Fitting a nanobody to a Myb/SANT-like domain

How can one binder satisfy a surface that mixes greasy side chains, hydroxyl groups and charges of both signs? Nonpolar groups gain from being covered, while polar groups give up water on burial and need a partner in return. That is the problem posed by this helix-and-loop site on a Myb/SANT-like domain-containing protein from the Rosoideae. All structures and binding effects described here come from prediction, not from measurement.

Target sequence: MLLSLTFSLFVLVIMEARKRIDKKQKGLTQGDDGGKYLQWNLEMDRSLADILRSEIKSGRKSDGGWKTTAFTSAALKMSAKYNIIVLKDNVKNHLKGWKKTYTAVADI

Starting nanobody: QVQLQESGGGLVQPGGSLRLSCAASGRISSDSLDSWFRQAPGKEREFVATASRSEPVAFYADSVQGRFTVSRDNAKNTVYLQMNSLKPEDTAVYYCAILMPGRRGGNGAYWGQGTQVTVSS

The two are predicted to dock like this:
């Protein structure tokens, strides 16, 4: 309960910051080589946040942090939802980026 | 490169069972996902099931939850889809796929050619 509410506030800060970054960086994420790079957008961020909130309720996050099975579960669900390839490390690394963004915004 | 060969499809009555096999050749990352998709005539390909290669985590489409199970035999480098309590709506071409990190830093998939499953009286 408390972890889920704290996570929800964290996500709100991330979503607002992402809107500003996306506007400023439009056009930089598309590669010329035709590679299948995973590109996160606001809808995907919302979906991932909802999935991770559910993982908290399932006990896959504790005071010691996220269990690796939470990242794997999120990857499987994101892949199925968007018919794209999302792997465990994509989720883990994206969440690290959220933490960096949150820290930068919170210091303002 | 990874090559996939599916087998085990066929005609079965409603309520019956089939086990599909997906034999893989080549090196597969431990970070990969063993996945199954299906496509009925005139419909888009849809997700069926996926399982982690390294962790006991799997995810199934709502329509097959509790009836289908993904498993793997590492010695044979083979992934299975056990399909129980089959229904006419399960009729489709079934594809196995291995989803893994690409060599250029993106993600990629390797696909089998498909095997037909027909559930009909």
């Amino acid at each position: 309960m408390l972890l889920s509410l704290t996570f929800s506030l964290f996500v709100l800060v991330i979503m607002e910051a992402r809107k500003r970054i996306d506007k400023k960086q439009k056009g930089l994420t598309q590669g010329d080589d035709g590679g299948k790079y995973l590109q996160w957008n606001l809808e995907m961020d919302r979906s991932l946040a909802d999935i991770l909130r559910s993982e908290i309720k399932s006990g896959r996050k504790s005071d010691g942090g996220w269990k690796t099975t939470a990242f794997t579960s999120a990857a499987l669900k994101m892949s199925a939802k968007y018919n794209i390839i999302v792997l465990k490390d994509n989720v883990k690394n994206h969440l690290k980026g959220w933490k960096k963004t949150y820290t930068a915004v919170a210091d303002i | 490169q990874v090559q996939l060969q599916e087998s085990g499809g066929g005609l079965v009555q409603p309520g019956g069972s089939l086990r599909l096999s997906c034999a893989a050749s080549g090196r597969i990352s431990s970070d990969s996902l063993d996945s199954w998709f299906r496509q009925a005539p005139g419909k888009e390909r849809e997700f069926v099931a996926t399982a982690s290669r390294s962790e006991p985590v799997a995810f199934y489409a709502d329509s097959v939850q509790g009836r289908f199970t993904v498993s793997r035999d590492n010695a044979k480098n083979t992934v299975y889809l056990q399909m129980n309590s089959l229904k006419p709506e399960d009729t489709a071409v079934y594809y196995c796929a291995i989803l893994m990190p690409g060599r250029r830093g993106g993600n990629g998939a390797y696909w089998g050619q498909g095997t037909q499953v027909t559930v009909s009286s």

Residues are numbered sequentially along each chain, not by an antibody scheme. Mutations are always in the nanobody, whose three variable loops are CDR1, CDR2 and CDR3. Each mutant is made from and compared with the baseline, the best design so far.

Problem: What does E55Q+P101I, in CDR2 and CDR3, do to the starting design?

Solution: The mutant scores below the baseline. Originally, Glu55 lies against the target's Thr68 and Thr69, hydrogen-bonds to Thr68 and Thr72, and forms a salt bridge with Lys88. Pro101 rests on the target's Leu87. Glutamine removes the charge and isoleucine frees the backbone, but the mutant has no reliable placement, and neither mutation can be singled out.

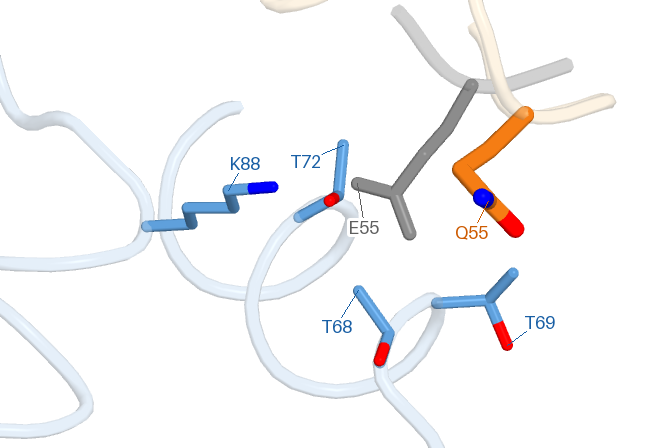
E55Q near target Thr68, Thr69, Thr72 and Lys88, with the old side chain gray, the new one orange and the target's residues blue. The close-ups each come from a single predicted structure, whose polar contacts are dashed; the text goes by what most predictions agree on, which may be fewer bonds.

Problem: How does E55G fare alone?

Solution: It is predicted to impair binding, and no dependable pose emerges. Glycine has no side chain to meet the target's threonines or Lys88, and it makes the loop more flexible. This single mutation suggests that Glu55 helps position CDR2.

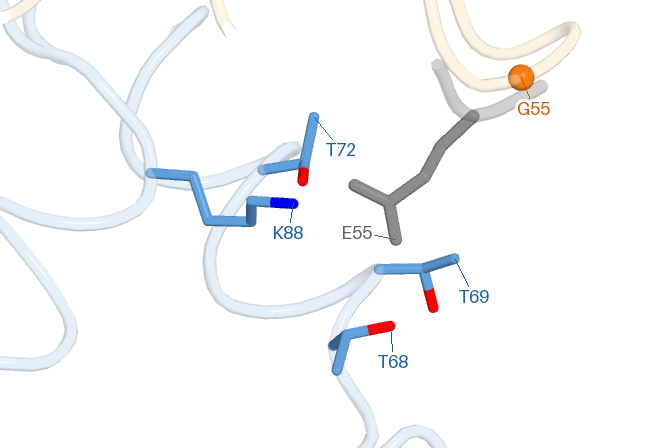
E55G laid onto the baseline pose, beside target Thr68, Thr69, Thr72 and Lys88.

Problem: What follows from D31S+N107L, in CDR1 and CDR3?

Solution: The pair comes out behind in the prediction, with its placement uncertain. Serine removes a negative charge close to the target's Asp89, which seems harmless. Asn107, however, touches the target's Ile85 and Leu87 and hydrogen-bonds to Asn90 and the backbones of Lys36 and Ile85. Leucine's side chain cannot form hydrogen bonds, a plausible but unisolated cause.

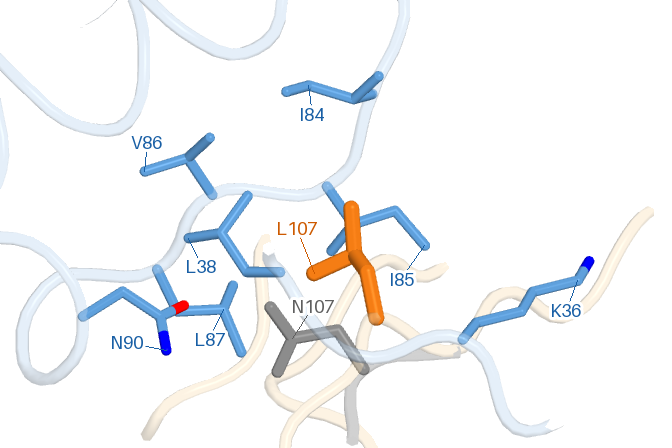
N107L laid onto the baseline pose, among target Lys36, Ile85, Leu87 and Asn90.

Problem: What happens with two aromatic residues, E55F+M100Y?

Solution: Predicted binding is weaker. Phenylalanine offers no polar partner to the target's threonines or Lys88, while tyrosine replaces a CDR3 methionine that only grazes the target's Leu87. Losing Glu55 may be enough to explain this, but the pose is too uncertain to show what either ring does.

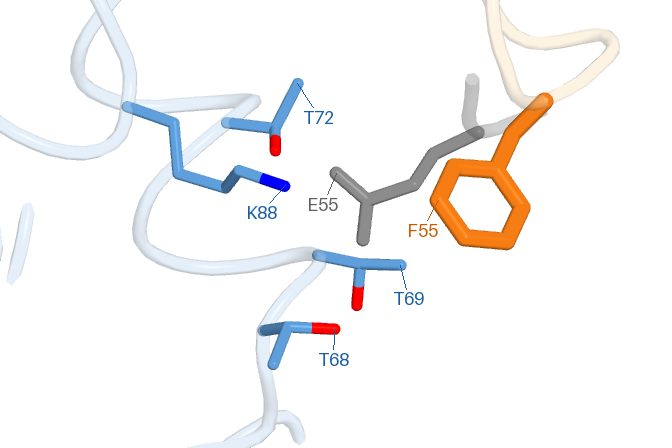
E55F laid onto the baseline pose, near target Thr68, Thr69, Thr72 and Lys88.

Problem: Does G106S in CDR3 change the prediction?

Solution: The mutant scores about level with the baseline and is not kept. Gly106 just brushes the target's Lys36 and Tyr37, and serine settles against both. Meanwhile, the binder's Arg104 loses a backbone hydrogen bond to Tyr37, so gain and loss may cancel.

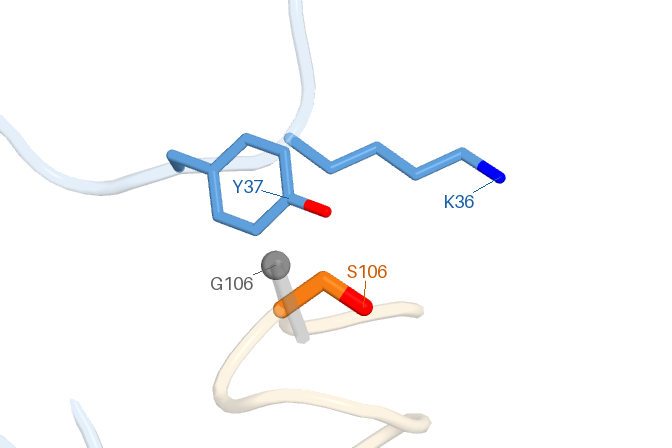
G106S beside target Lys36 and Tyr37.

Problem: Where does D31K+L99S, in CDR1 and CDR3, rank?

Solution: It ranks below the baseline and lacks a trustworthy pose. Lysine could attract the target's Asp89, but it could also repel the neighboring Lys88. Serine shortens a side chain that covered the target's Ile85. Either mutation could be responsible.

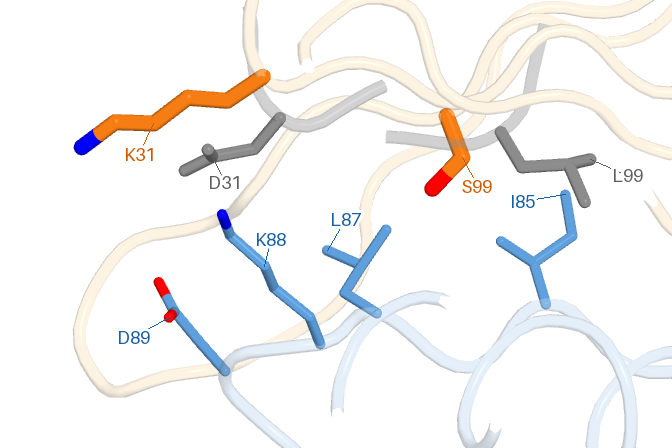
D31K+L99S with target Ile85, Leu87, Lys88 and Asp89.

Problem: What is the effect of D31E?

Solution: Predicted binding is essentially unchanged, and the baseline stays. The longer acid reaches the target's Lys88 to form a salt bridge, yet remains near the like-charged Asp89. An exposed ion pair competes with water, which may be why it adds so little.

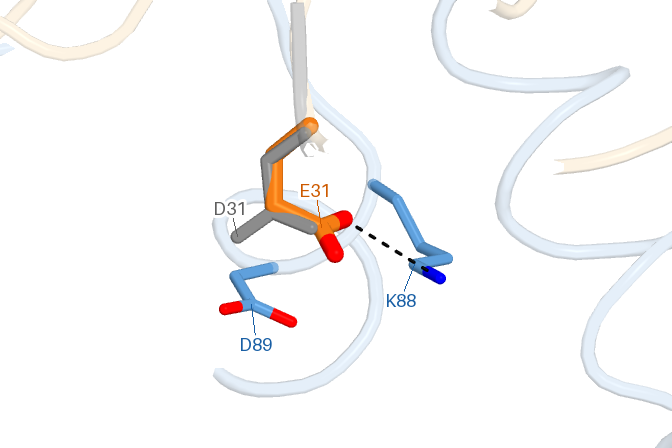
D31E near target Lys88 and Asp89.

Problem: How does G106Y compare with the baseline?

Solution: It falls behind in the prediction, and the nanobody finds no convincing placement. Where glycine made only slight contact with the target's Lys36 and Tyr37, there is now a large ring. Since serine is tolerated, limited room is a likelier explanation than a strict need for glycine.

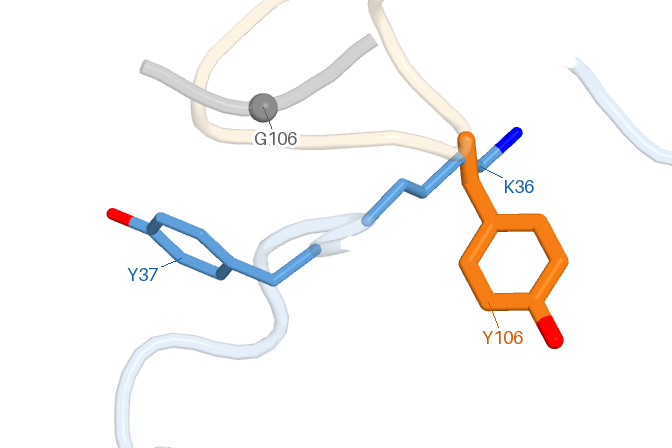
G106Y laid onto the baseline pose, beside target Lys36 and Tyr37.

Problem: What comes of S54F+G105A, in CDR2 and CDR3?

Solution: Together they are predicted to impair binding. The original residues make only glancing contact, Ser54 with the target's Lys88 and Gly105 with its Tyr37. Added bulk or a stiffer loop might interfere, but without a credible pose the contacts do not explain the result.

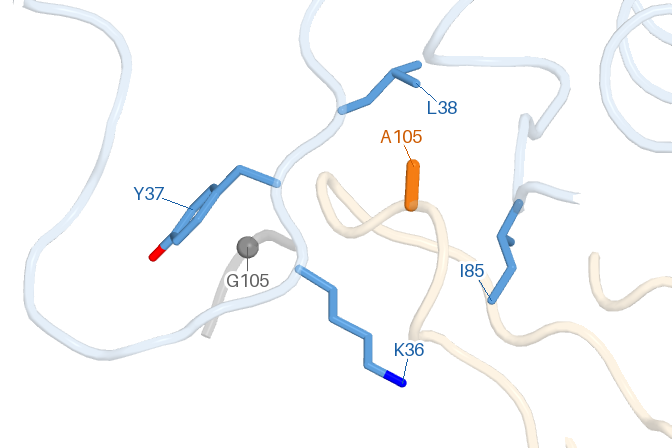
G105A laid onto the baseline pose, near target Lys36, Tyr37, Leu38 and Ile85.

Problem: How does E55Y+F59D, both in CDR2, perform?

Solution: This mutant scores below the baseline, with no settled pose. Tyrosine gives up the carboxylate of Glu55. Aspartate removes a ring that spans the target's Leu76, Lys77 and Ala80, and although it might attract Lys77, it is a poor cover for the other two. Both losses may contribute.

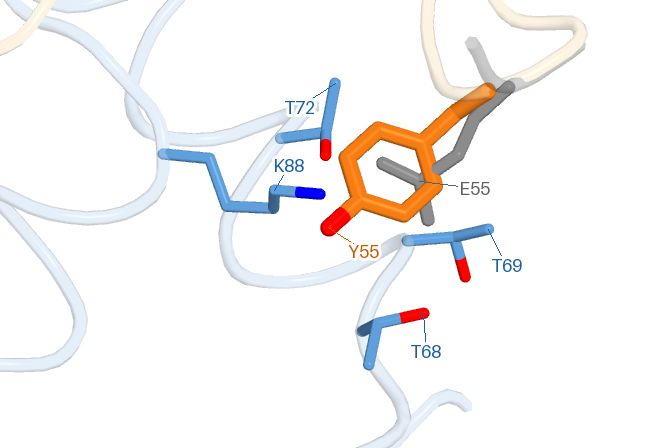
E55Y laid onto the baseline pose, near target Thr68, Thr69, Thr72 and Lys88.

Problem: What does the model make of L33N+L99K, in CDR1 and CDR3?

Solution: The pair comes out far ahead in the prediction and becomes the baseline. Leu33 lay against the target's Leu76 and Leu87, whereas Asn33 keeps the Leu87 contact and hydrogen-bonds to the backbone of Val86. Leu99 touched the target's Ile85, whereas Lys99 lies along both Ile85 and Leu87 and hydrogen-bonds to the Ile85 backbone.

Elsewhere, the binder's Ser35 meets Ile85 and its Phe37 meets Asn83 and Ile84, while CDR2 gives up some contact with the target's helix. The target loop apparently rewards side chains that cover its hydrocarbon and also pair with its backbone, though this mutant cannot divide the credit.

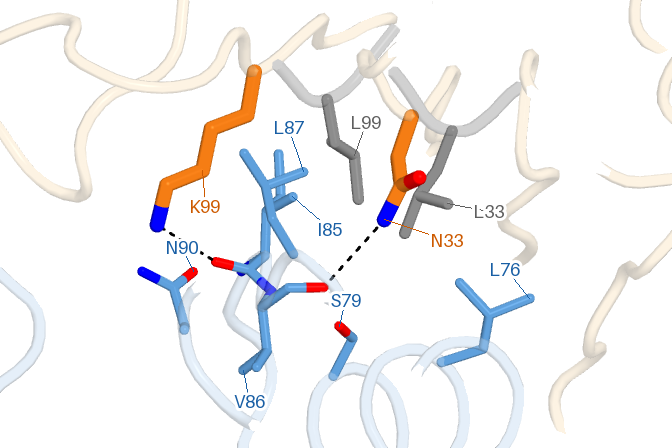
L33N+L99K among target Leu76, Ile85, Val86, Leu87 and Asn90.

Problem: Where does N33I land against this baseline?

Solution: It scores lower. Isoleucine contacts the target's Leu76 and Leu87, as the original leucine did, but cannot make the hydrogen bond to Val86. The binder's Ser54 also loses a hydrogen bond to the target's Lys88. With Lys99 held constant, this supports a contribution from Asn33 itself, probably through its amide.

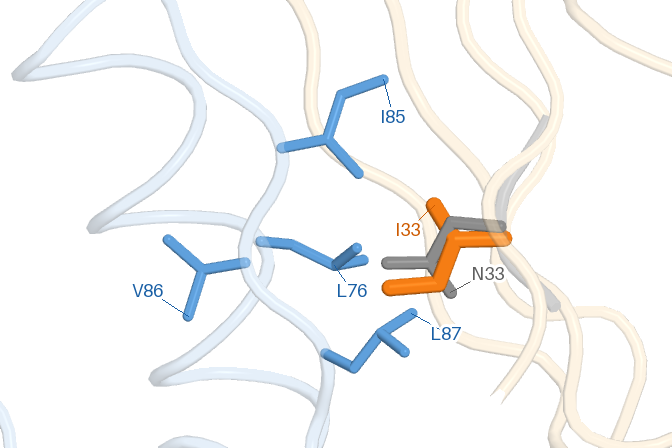
N33I near target Leu76, Ile85, Val86 and Leu87.

Problem: What does G108K do in CDR3?

Solution: It is predicted to improve binding and is carried forward. Gly108 had no consistent contact, while lysine reaches the target's Gly35. The pose also shifts: the binder's Asn33 leaves the target's Val86 and Leu87 for Leu76, and Glu55 gains a hydrogen bond to the backbone of the target's Thr69. The benefit may lie in this rearrangement, and the Val86 bond is evidently not indispensable.

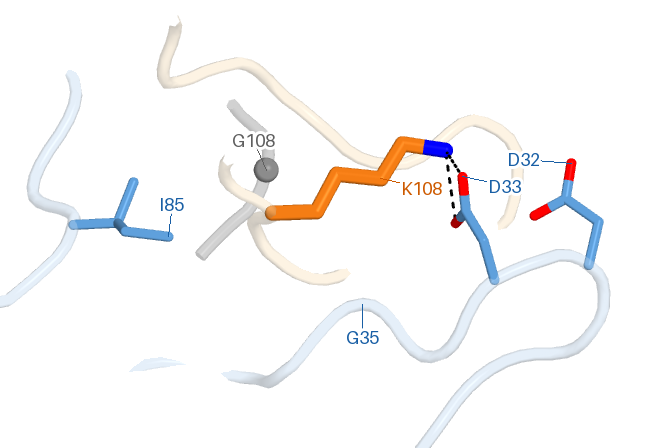
G108K near target Asp32, Asp33, Gly35 and Ile85.

Problem: How does T50P+G106T, in CDR2 and CDR3, turn out?

Solution: The prediction puts it behind the baseline. Proline keeps the contact that Thr50 made with the target's Leu76, and Thr106 presses on the target's Gly35, Lys36 and Tyr37, which glycine only skimmed. Glu55, however, loses its bond to the Thr69 backbone. Proline may distort CDR2, or branched threonine may crowd CDR3, but the two cannot be separated.

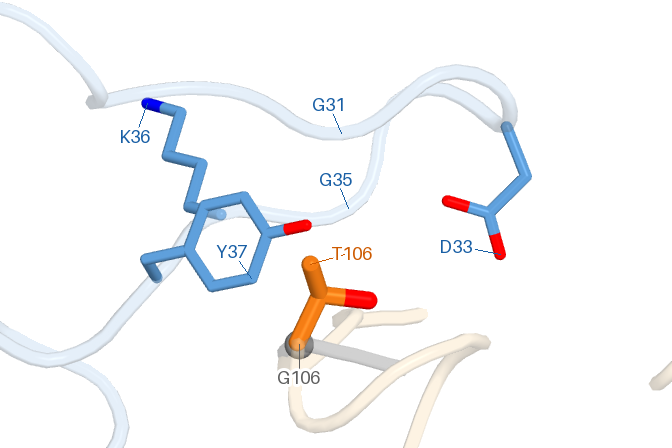
G106T near target Gly31, Asp33, Gly35, Lys36 and Tyr37.

Problem: What is the outcome of E55V?

Solution: Valine scores below glutamate. It still touches the target's Thr69 and Thr72, but loses contact with Thr68 and the hydrogen bonds to Thr72 and the Thr69 backbone. Glu55 has no salt bridge in this baseline, so its value probably lies at least partly in hydrogen bonding.

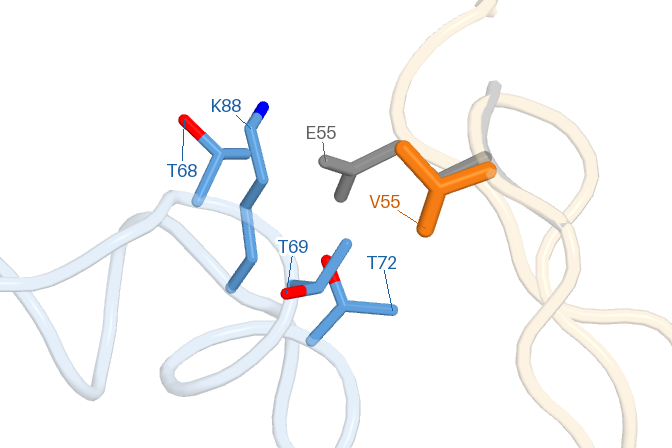
E55V near target Thr68, Thr69, Thr72 and Lys88.

Problem: What results from K108D+A109Q in CDR3?

Solution: The mutant comes out ahead in the prediction and becomes the baseline. Asp108 trades the contact with the target's Gly35 for a salt bridge with its Lys36, and Gln109 rests on the target's Ile85, as alanine did. The pose shifts, returning the binder's Asn33 to Val86 and Leu87 and its Ser35 to Ile85. The salt bridge is an appealing explanation, but Asp108 is not tested alone, and lysine here also outscored glycine.

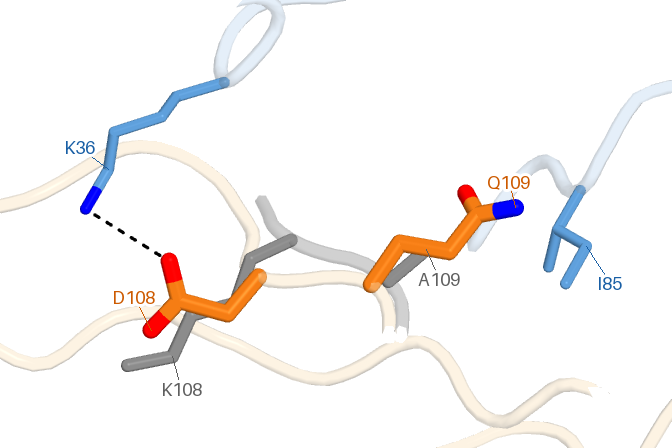
K108D+A109Q near target Lys36 and Ile85, with the old binder laid onto the new pose.

This last mutant is the best design overall, carrying L33N+L99K+G108D+A109Q relative to the start. It scores far above the starting nanobody, and its predicted interface is moderately confident.

Final nanobody: QVQLQESGGGLVQPGGSLRLSCAASGRISSDSNDSWFRQAPGKEREFVATASRSEPVAFYADSVQGRFTVSRDNAKNTVYLQMNSLKPEDTAVYYCAIKMPGRRGGNDQYWGQGTQVTVSS

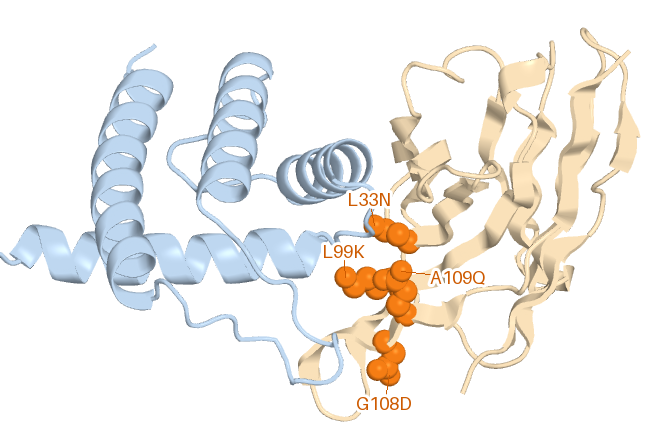
The final complex, with the target pale blue, the binder pale orange and side chains that differ from the start as orange spheres.

What does this target want from a binder? Along its Ile85 to Leu87 loop, the predictions favor side chains that combine packing with hydrogen bonds to the backbone, as the binder's Asn33 and Lys99 do. On the helix, they favor Glu55 facing the target's threonines. The binder's Phe37, Phe47 and Phe59 provide aromatic cover from the target's Leu76 to Ile85, though none is tested alone. In CDR3, the favored arrangement has Asn107 bonded to the target's Lys36 and Asn90, Asp108 paired with Lys36, and Gln109 against Ile85, although the charge at 108 may depend on the pose.

The predictions argue against replacing Glu55, returning binder position 33 to a greasy residue, or putting a bulky side chain at 106, where glycine or serine suits. Extra contact is not enough by itself: a new salt bridge from position 31 brings no clear predicted gain.